Mutational analysis of a minibinder against the putative damage-inducible protein DinB

The site on this Christiangramia protein posed a mixed chemical problem: a binder had to accommodate a loop rich in acidic residues, exposed backbone groups, and helices bearing aromatic and basic side chains. All structures were predicted, and each effect was inferred by comparing modelled interfaces, without experimental measurement.

Target sequence: MKEILQYSHETNLEIISKFNDGDLHYVIAESSKKLISHILNSQTLWNNRITDGEVIDIWKVWEPEKLKEIEERNYQTAVEILDDRELDENISFSDTKNESHQNSISDIIFHVVNRATYYRGQIAAEFREKKIEPVSADFVNYKRKA

Starting binder sequence: MKNILVLIIPKEKISSVDAQSAKELYNKYKDAIKDPNAIKEIDGISVYQGSEEDKKAVYKEASELAKQGYLVLIYDDKGKLIQIFTGEDDDA

Computed backbone of the complex, before any changes:
């Protein structure tokens, strides 16, 4: 479980570095900023659900200079959850229809990482269209570097 | 006995609200309504204080408003943001 969090963290940092590159900021699509912000906000929301925190606007678009701080905070919180909690602990939360749900911490962690892959794929496609070298989200490539 | 605070923000005001934290917004409007079920408009934002027992009905109404372009923020009686409706069909 810790390795999957490290993979997600390092992949997000690589994507974030593209947004903070002075040569790229004029070229990167606004929709790409929305997508990376959504990846980070979604993890914040799930961390908050586990820690009984507030809901947040998962579609809020952040300025590029804020992205690394959010990612670092999300990763630190996720590691603390993994260190301090049982993976089979069920988390109760309510959705926007006021319907209650339960999911284990292990399923939530996998969900966050897996769902982000969908959006990382979209960012990669948008980078290719703008002739920016895309960031690989391939887990096996990450494993070769580990 | 527990109250909820509801902020109904029209589309043209959303960018000005995005500059403020959820806590700042709560503190600005928490004392605007003393009478339950009254709606008051302040700076173009509708403020409503309801009851937690009405939460399902409030969520349903908030969802319909969000489809029309409103942003709806719902706080518990301790100032915690407990729901947000943006019109995006995504619960993460």
């Amino acid at each position: 479980m810790k390795e999957i969090l490290q993979y997600s963290h390092e992949t997000n940092l690589e994507i974030i570095s593209k947004f903070n590159d002075g040569d790229l900021h004029y070229v990167i699509a606004e929709s790409s900023k929305k997508l990376i912000s959504h990846i980070l906000n979604s993890q914040t929301l799930w961390n908050n659900r586990i820690t009984d925190g507030e809901v947040i606007d998962i579609w809020k678009v952040w300025e590029p200079e804020k992205l690394k701080e959010i990612e670092e905070r999300n990763y630190q919180t996720a590691v603390e959850i993994l260190d301090d909690r049982e993976l089979d602990e069920n988390i109760s939360f309510s959705d926007t229809k006021n319907e209650s749900h339960q999911n284990s911490i292990s399923d939530i962690i996998f969900h966050v990482v897996n769902r982000a892959t969908y959006y990382r794929g979209q960012i990669a496609a948008e980078f290719r269209e703008k002739k920016i070298e895309p960031v690989s989200a391939d887990f096996v490539n990450y494993k070769r570097k580990a | 006995m527990k109250n909820i605070l509801v902020l109904i923000i029209p589309k043209e005001k959303i960018s000005s609200v995005d500059a403020q934290s959820a806590k700042e917004l709560y503190n600005k409007y928490k004392d605007a309504i003393k009478d339950p079920n009254a709606i008051k408009e302040i700076d173009g934002i509708s403020v409503y204080q309801g009851s937690e027992e009405d939460k399902k009905a409030v969520y349903k109404e908030a969802s319909e408003l969000a489809k029309q372009g409103y942003l709806v923020l719902i706080y518990d009686d301790k100032g915690k943001l407990i729901q947000i409706f943006t019109g995006e069909d995504d619960d993460a």

The 92-residue starting binder, the initial lead, laid residues 80–85, largely its fifth strand, between target segments 52–57 and 94–96. Its second helix met target residues 96–98, and its C-terminal tail reached the target's helices. All mutations below were made in the binder.

(1) The set Ile82→Met, Ile84→Arg and Ala92→Trp was predicted to underperform the current lead. Arg84 formed a salt bridge with target Asp57 but gave up isoleucine's packing on target Val55 and Ile56. Trp92 lay against target Arg115, losing alanine's backbone hydrogen bonds to target Trp46, His111 and Arg115. The pose shifted, possibly because the indole was too bulky.

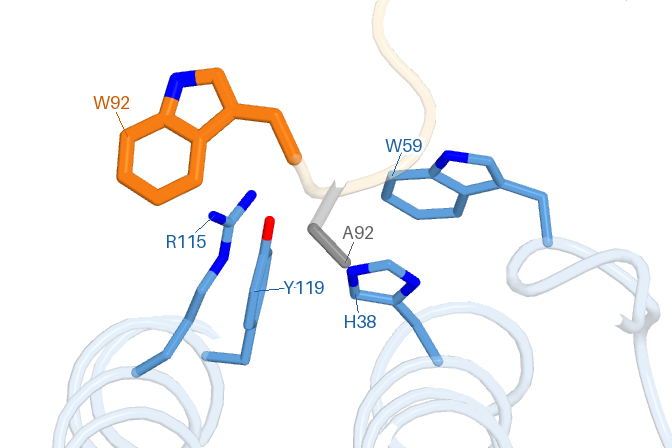
Ala92→Trp near target His38, Trp59, Arg115 and Tyr119, with the old binder laid onto the new pose (old side chain gray, new orange, target residues blue). In every panel, a dashed line is a polar contact in that particular model; the text counts only contacts that most of the models share.

(2) With Ile4→Leu and Ile84→Val, modelled interaction with the target was essentially unaffected. Position 4 made no steady contact. Valine, β-branched like isoleucine and suited to a strand, lost target Val55 but still packed against target Ile56 and Asp57.

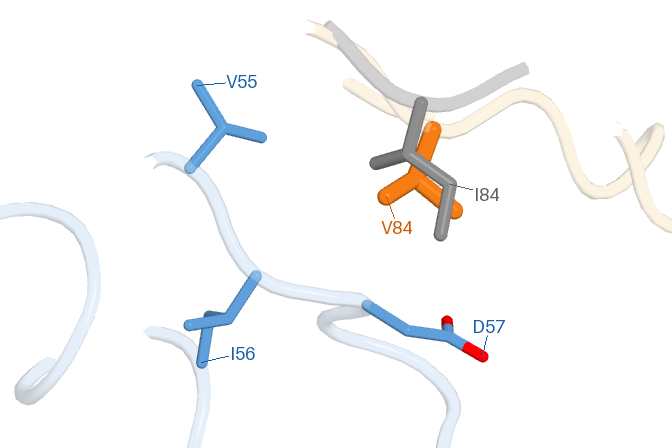
Ile84→Val beside target Val55, Ile56 and Asp57.

(3) Ala19→Pro and Ile84→Val were evaluated together. This binder was predicted to bind far more weakly than the current lead, and could not be placed reliably. Ala19, in the first helix, had no steady target contact, and Val84 had just been tolerated, so the contacts offered no explanation.

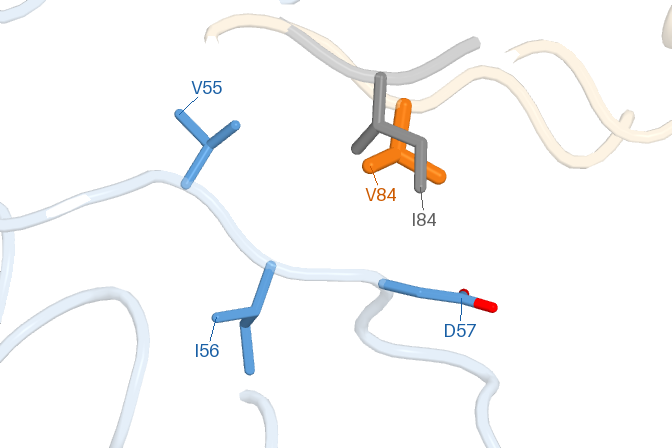
Ile84→Val with target residues 55–57.

(4) The pair Gln20→Glu and Asp89→Pro was predicted to outperform the current lead, and both were carried forward. Neither original residue had a steady contact, nor did Glu20. Pro89, however, packed on target Trp59 and hydrogen-bonded to it through the backbone. Binder Asp90 exchanged target His38 and Arg115 for Thr96, while binder Asp91 engaged His38. Proline's ring suits an aromatic partner and may have stiffened the tail, although its effect was not isolated.

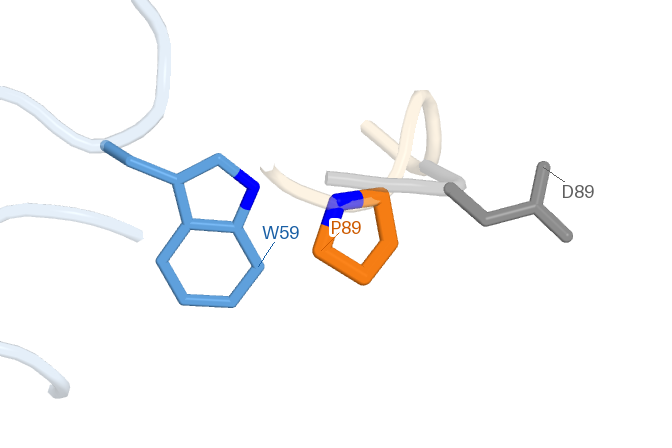
Asp89→Pro beside target Trp59.

(5) Under the Lys55→Ala, Ile84→Leu and Ala92→Glu variant, interaction was predicted to be disfavoured. Glu92 gained a salt bridge with target Arg49, but packed on target Leu45 and Trp46 instead of Ser42 and Ile58. Ala55, in the second helix, scarcely reached target Asn98, while Leu84 retained target Asp57. The lost packing may have outweighed the new charge pair.

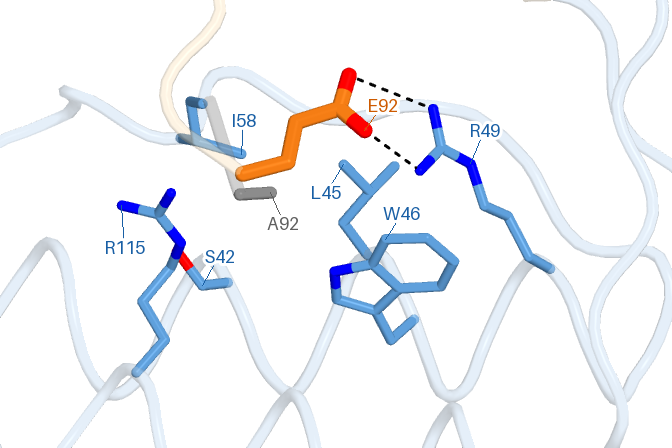
Ala92→Glu among target Ser42, Leu45, Trp46, Arg49, Ile58 and Arg115.

(6) Lys80→Ser, Ile82→Leu and Ile84→Val gave a binder expected to bind more weakly than the current lead. Lys80 had formed a salt bridge and hydrogen bond with target Asp52 and packed along target Gly53 and Glu54; serine made only a hydrogen bond to Glu54. Contacts at positions 82 and 84 were unchanged, pointing tentatively to the loss of lysine's reach and charge.

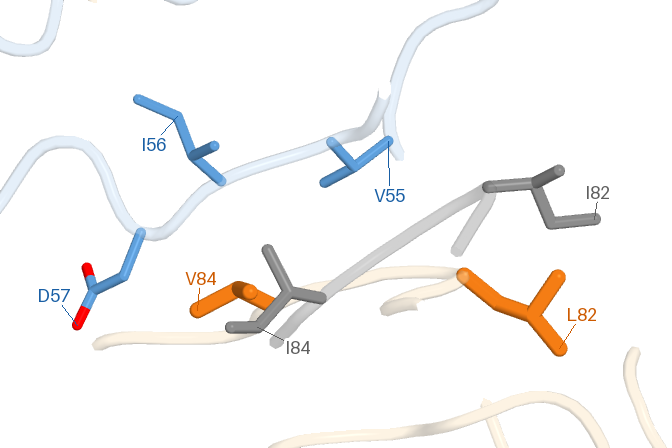
Ile84→Val and Ile82→Leu beside target Val55, Ile56 and Asp57.

(7) The set Gly79→Ser, Glu88→Gln and Asp90→Asn roughly matched the current lead in prediction and was not retained. Gln88 lost the salt bridge to target Lys34 but still packed on target Trp59, and Asn90 preserved the hydrogen bond to target Thr96. Position 79 stayed peripheral. Neither negative charge appeared essential.

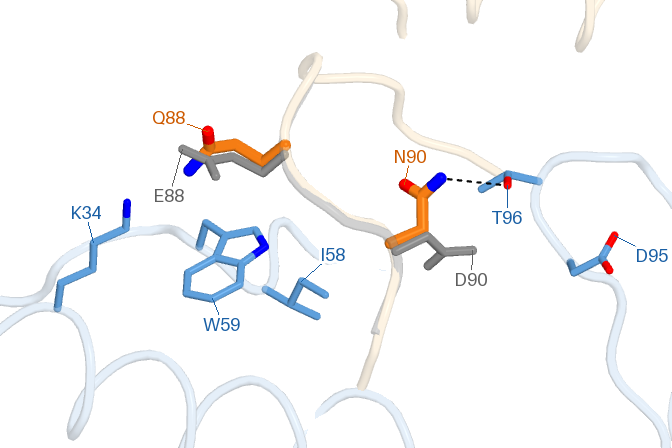
Asp90→Asn and Glu88→Gln near target Lys34, Trp59 and Thr96.

(8) With Ser16→Gly and Asp35→Glu, predicted interaction was about the same, and the current lead stood. Both loop positions had lacked steady contacts. Gly16 now grazed target Asp57, and binder Val17 gained a backbone hydrogen bond to it, but losses at binder Gln83 and Asp91 may have offset this.

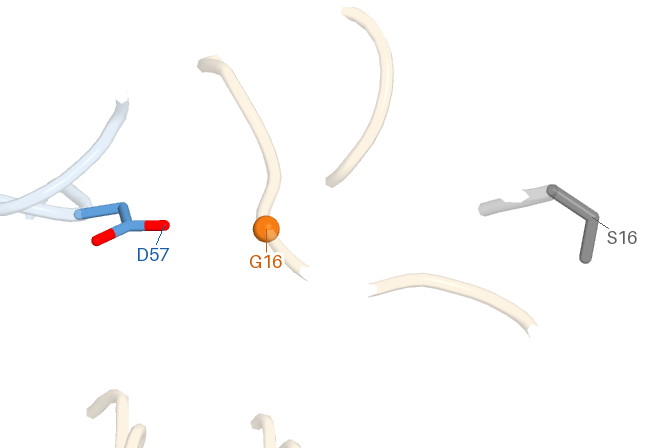
Ser16→Gly near target Asp57, with the old binder laid onto the new pose.

(9) Tyr59→Trp, Leu81→Met and Pro89→Met were evaluated together, and predicted binding was weaker. The enlarged helix residue at position 59 met the same target residues, Thr96, Lys97 and Asn98. Both methionines kept their backbone hydrogen bonds, but Met81 lost packing on target Glu54 and Val55, and Met89 on target Trp59. These flexible side chains apparently fitted less snugly.

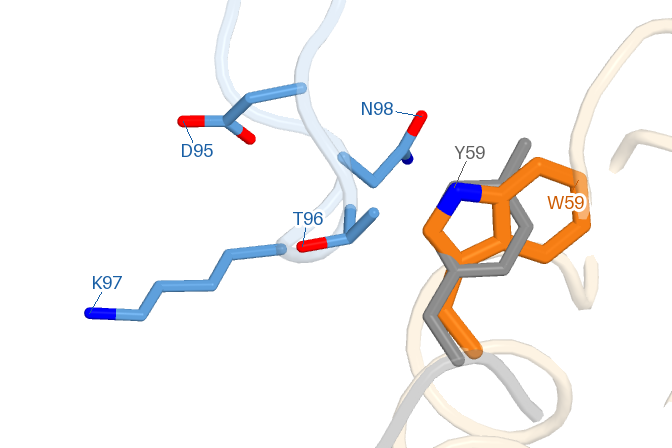
Binder Tyr59→Trp beside target Asp95, Thr96, Lys97 and Asn98.

(10) The set Lys55→Glu, Ile82→Leu and Ala92→Ile was predicted to fall short of the current lead. Glu55 replaced packing on target Asn98 with a hydrogen bond. Ile92 added packing on target Leu45 and Trp46 but lost its backbone bond to Trp46, and binder Gln83 lost its bonds to the target backbone. Extra hydrophobic contact seemingly did not compensate.

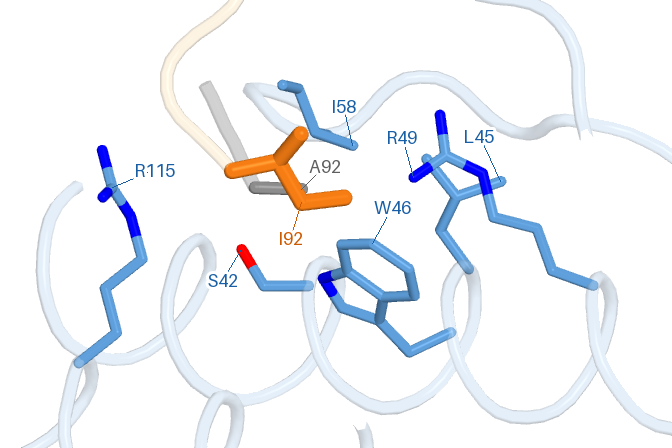
Ala92→Ile among target Ser42, Leu45, Trp46 and Ile58.

(11) Under Lys80→Glu and Glu88→Met, modelled interaction was strongly disfavoured, with no dependable pose. Both mutations removed salt-bridging groups, previously paired with target Asp52 and Lys34, respectively. Since neutralizing Glu88 had been tolerated in variant 7, the likelier cause was a carboxylate at position 80 facing acidic target Asp52 and Glu54.

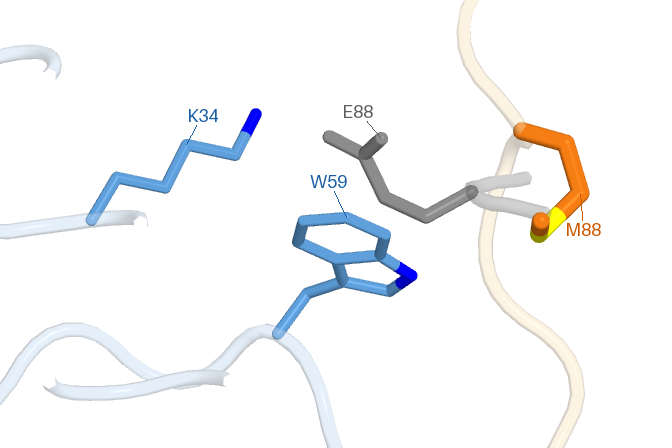
Glu88→Met near target Lys34 and Trp59, with the variant laid onto the earlier design's pose.

(12) Phe85→Leu with Ala92→Thr was expected to bind far more weakly than the current lead. Leucine largely lost the packing that the strand's phenyl ring had made on target Thr96. Thr92 kept its backbone bonds but traded target Ser42 for Leu45 and Trp46, while binder Asp91 lost contacts with target Arg115. Either mutation could have contributed.

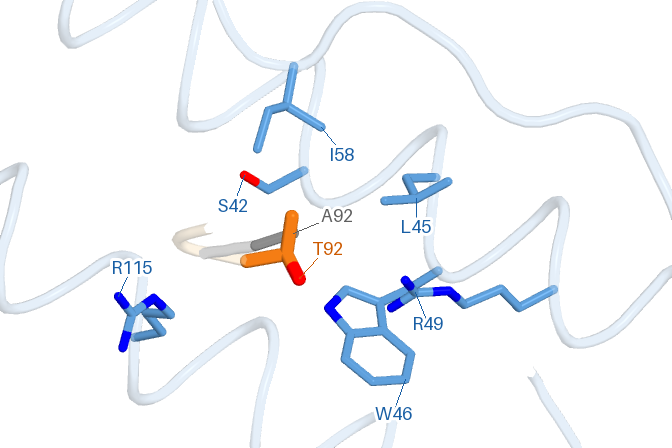
Ala92→Thr among target Ser42, Leu45, Trp46, Ile58 and Arg115.

(13) The pair Ile84→Lys and Pro89→Trp was predicted to underperform by a large margin, leaving the binder's placement uncertain. Lysine might have paired with target Asp57, but it removed a β-branched strand residue, while tryptophan replaced the compact ring lying on target Trp59.

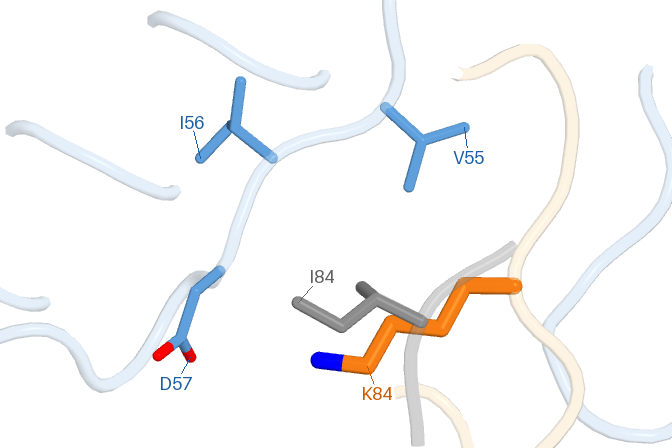
Ile84→Lys beside target Val55, Ile56 and Asp57.

(14) With Ile84→Leu, Phe85→Tyr and Glu88→Pro, predicted interaction was much less favourable, and no reliable complex emerged. The original residues had packed on target Asp57, Thr96 and Trp59, respectively. An added hydroxyl near Thr96, or consecutive prolines constraining the tail, may have been responsible.

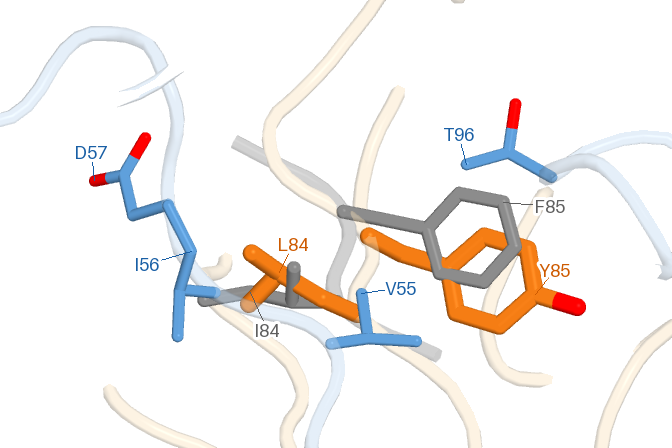
Ile84→Leu and Phe85→Tyr near target residues 55–57 and Thr96.

(15) Ile82→Trp and Ile84→Ser were evaluated together. Binding was predicted to be far weaker, again without a trustworthy pose. Tryptophan added bulk where isoleucine had only brushed target Val55, and serine removed the hydrocarbon that lay against target Asp57. Either could have unsettled the strand.

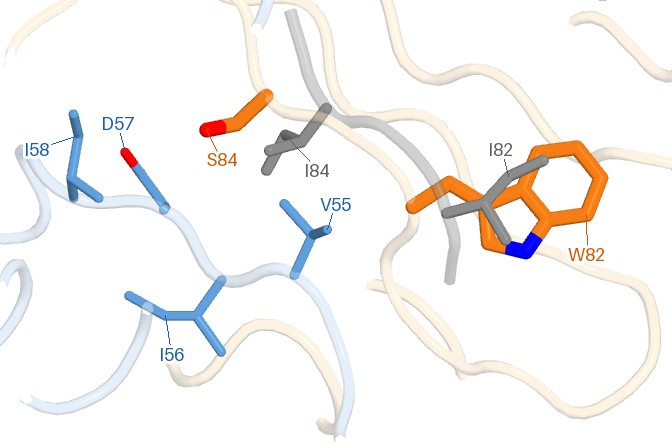
Ile84→Ser and Ile82→Trp beside target residues 55–58.

(16) The pair Ser16→Gly and Ala19→Pro was predicted to surpass the current lead, and both were kept. Pro19 lightly touched target Glu54, Ile56 and Trp62, where alanine had made no steady contact. Binder Val17 formed a backbone hydrogen bond to target Asp57, and binder Asp18 packed on Trp62. Because Gly16 had been neutral in variant 8, proline probably helped, but its contrasting result in variant 3 suggested dependence on the surrounding sequence.

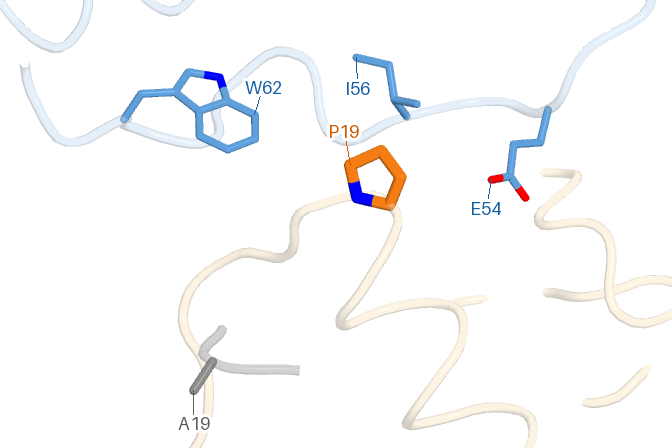
Ala19→Pro near target Glu54, Ile56 and Trp62, with the old binder laid onto the new pose.

(17) Under Val17→Gln and Lys55→Glu, interaction was predicted to be disfavoured. Gln17 lost the backbone bond to target Asp57, and neighbouring Asp18 no longer packed on target Trp62. Glu55 made only marginal contact with target Asn98. Two separate patches thus appeared to loosen.

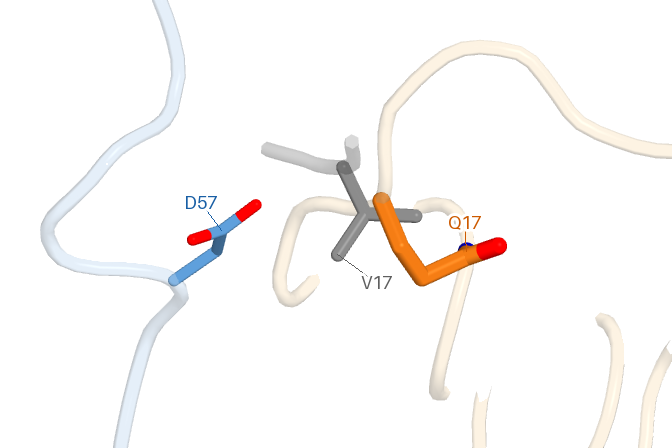
Val17→Gln beside target Asp57.

(18) Ile8→Leu, Pro36→Ile and Ile84→Val gave a binder predicted to bind more strongly than the current lead, and all three were retained. Positions 8 and 36 had no steady target contact before or after, and valine packed on target Asp57 as isoleucine had. With no new contacts, the interface did not account for the gain.

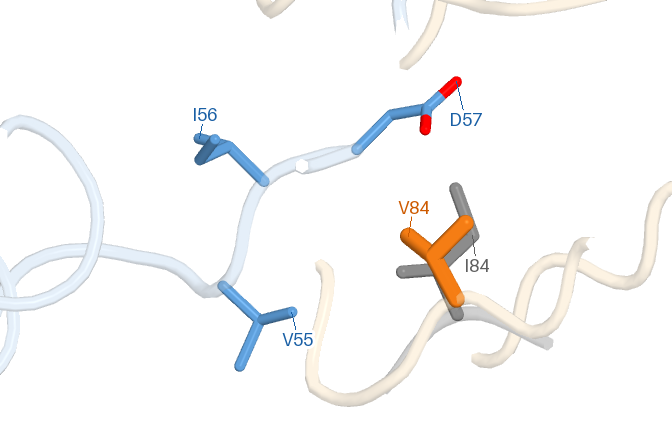
Ile84→Val alongside target Val55, Ile56 and Asp57.

Variant 18 was the best design overall, with a confidently modelled interface and a predicted standing far above the start. It carried Ile8→Leu, Ser16→Gly, Ala19→Pro, Gln20→Glu, Pro36→Ile, Ile84→Val and Asp89→Pro.

Final binder sequence: MKNILVLLIPKEKISGVDPESAKELYNKYKDAIKDINAIKEIDGISVYQGSEEDKKAVYKEASELAKQGYLVLIYDDKGKLIQVFTGEPDDA

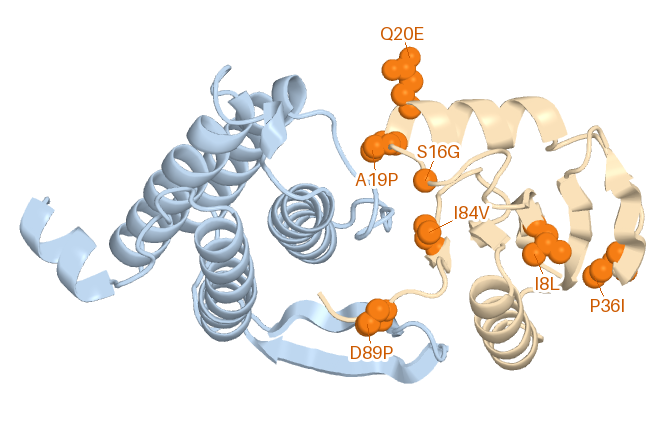
The final complex, with the target pale blue, the binder pale orange and side chains differing from the start as orange spheres.

Although mutations were always combined, the predictions favoured a recognizable pattern. Along the target's acidic loop, they favoured lysine at binder position 80, leucine at 81 with its backbone bonded to target Glu54 and Val55, and valine or isoleucine at 84. Binder Gly16, Val17 and Pro19 together supported further contact with target Asp57 and Trp62. Around target residues 96–98, the preferred binder residues were Lys55, Tyr59 and Phe85, with Gln83 bonding to the adjacent backbone. In the tail, the models favoured Pro89 on target Trp59, Asp91 paired with target Arg115 and a small terminal Ala92, while positions 88 and 90 tolerated amides. They argued against an acid at 80, polar or charged residues at 84, and larger side chains at 92, even where these added a salt bridge or more packing.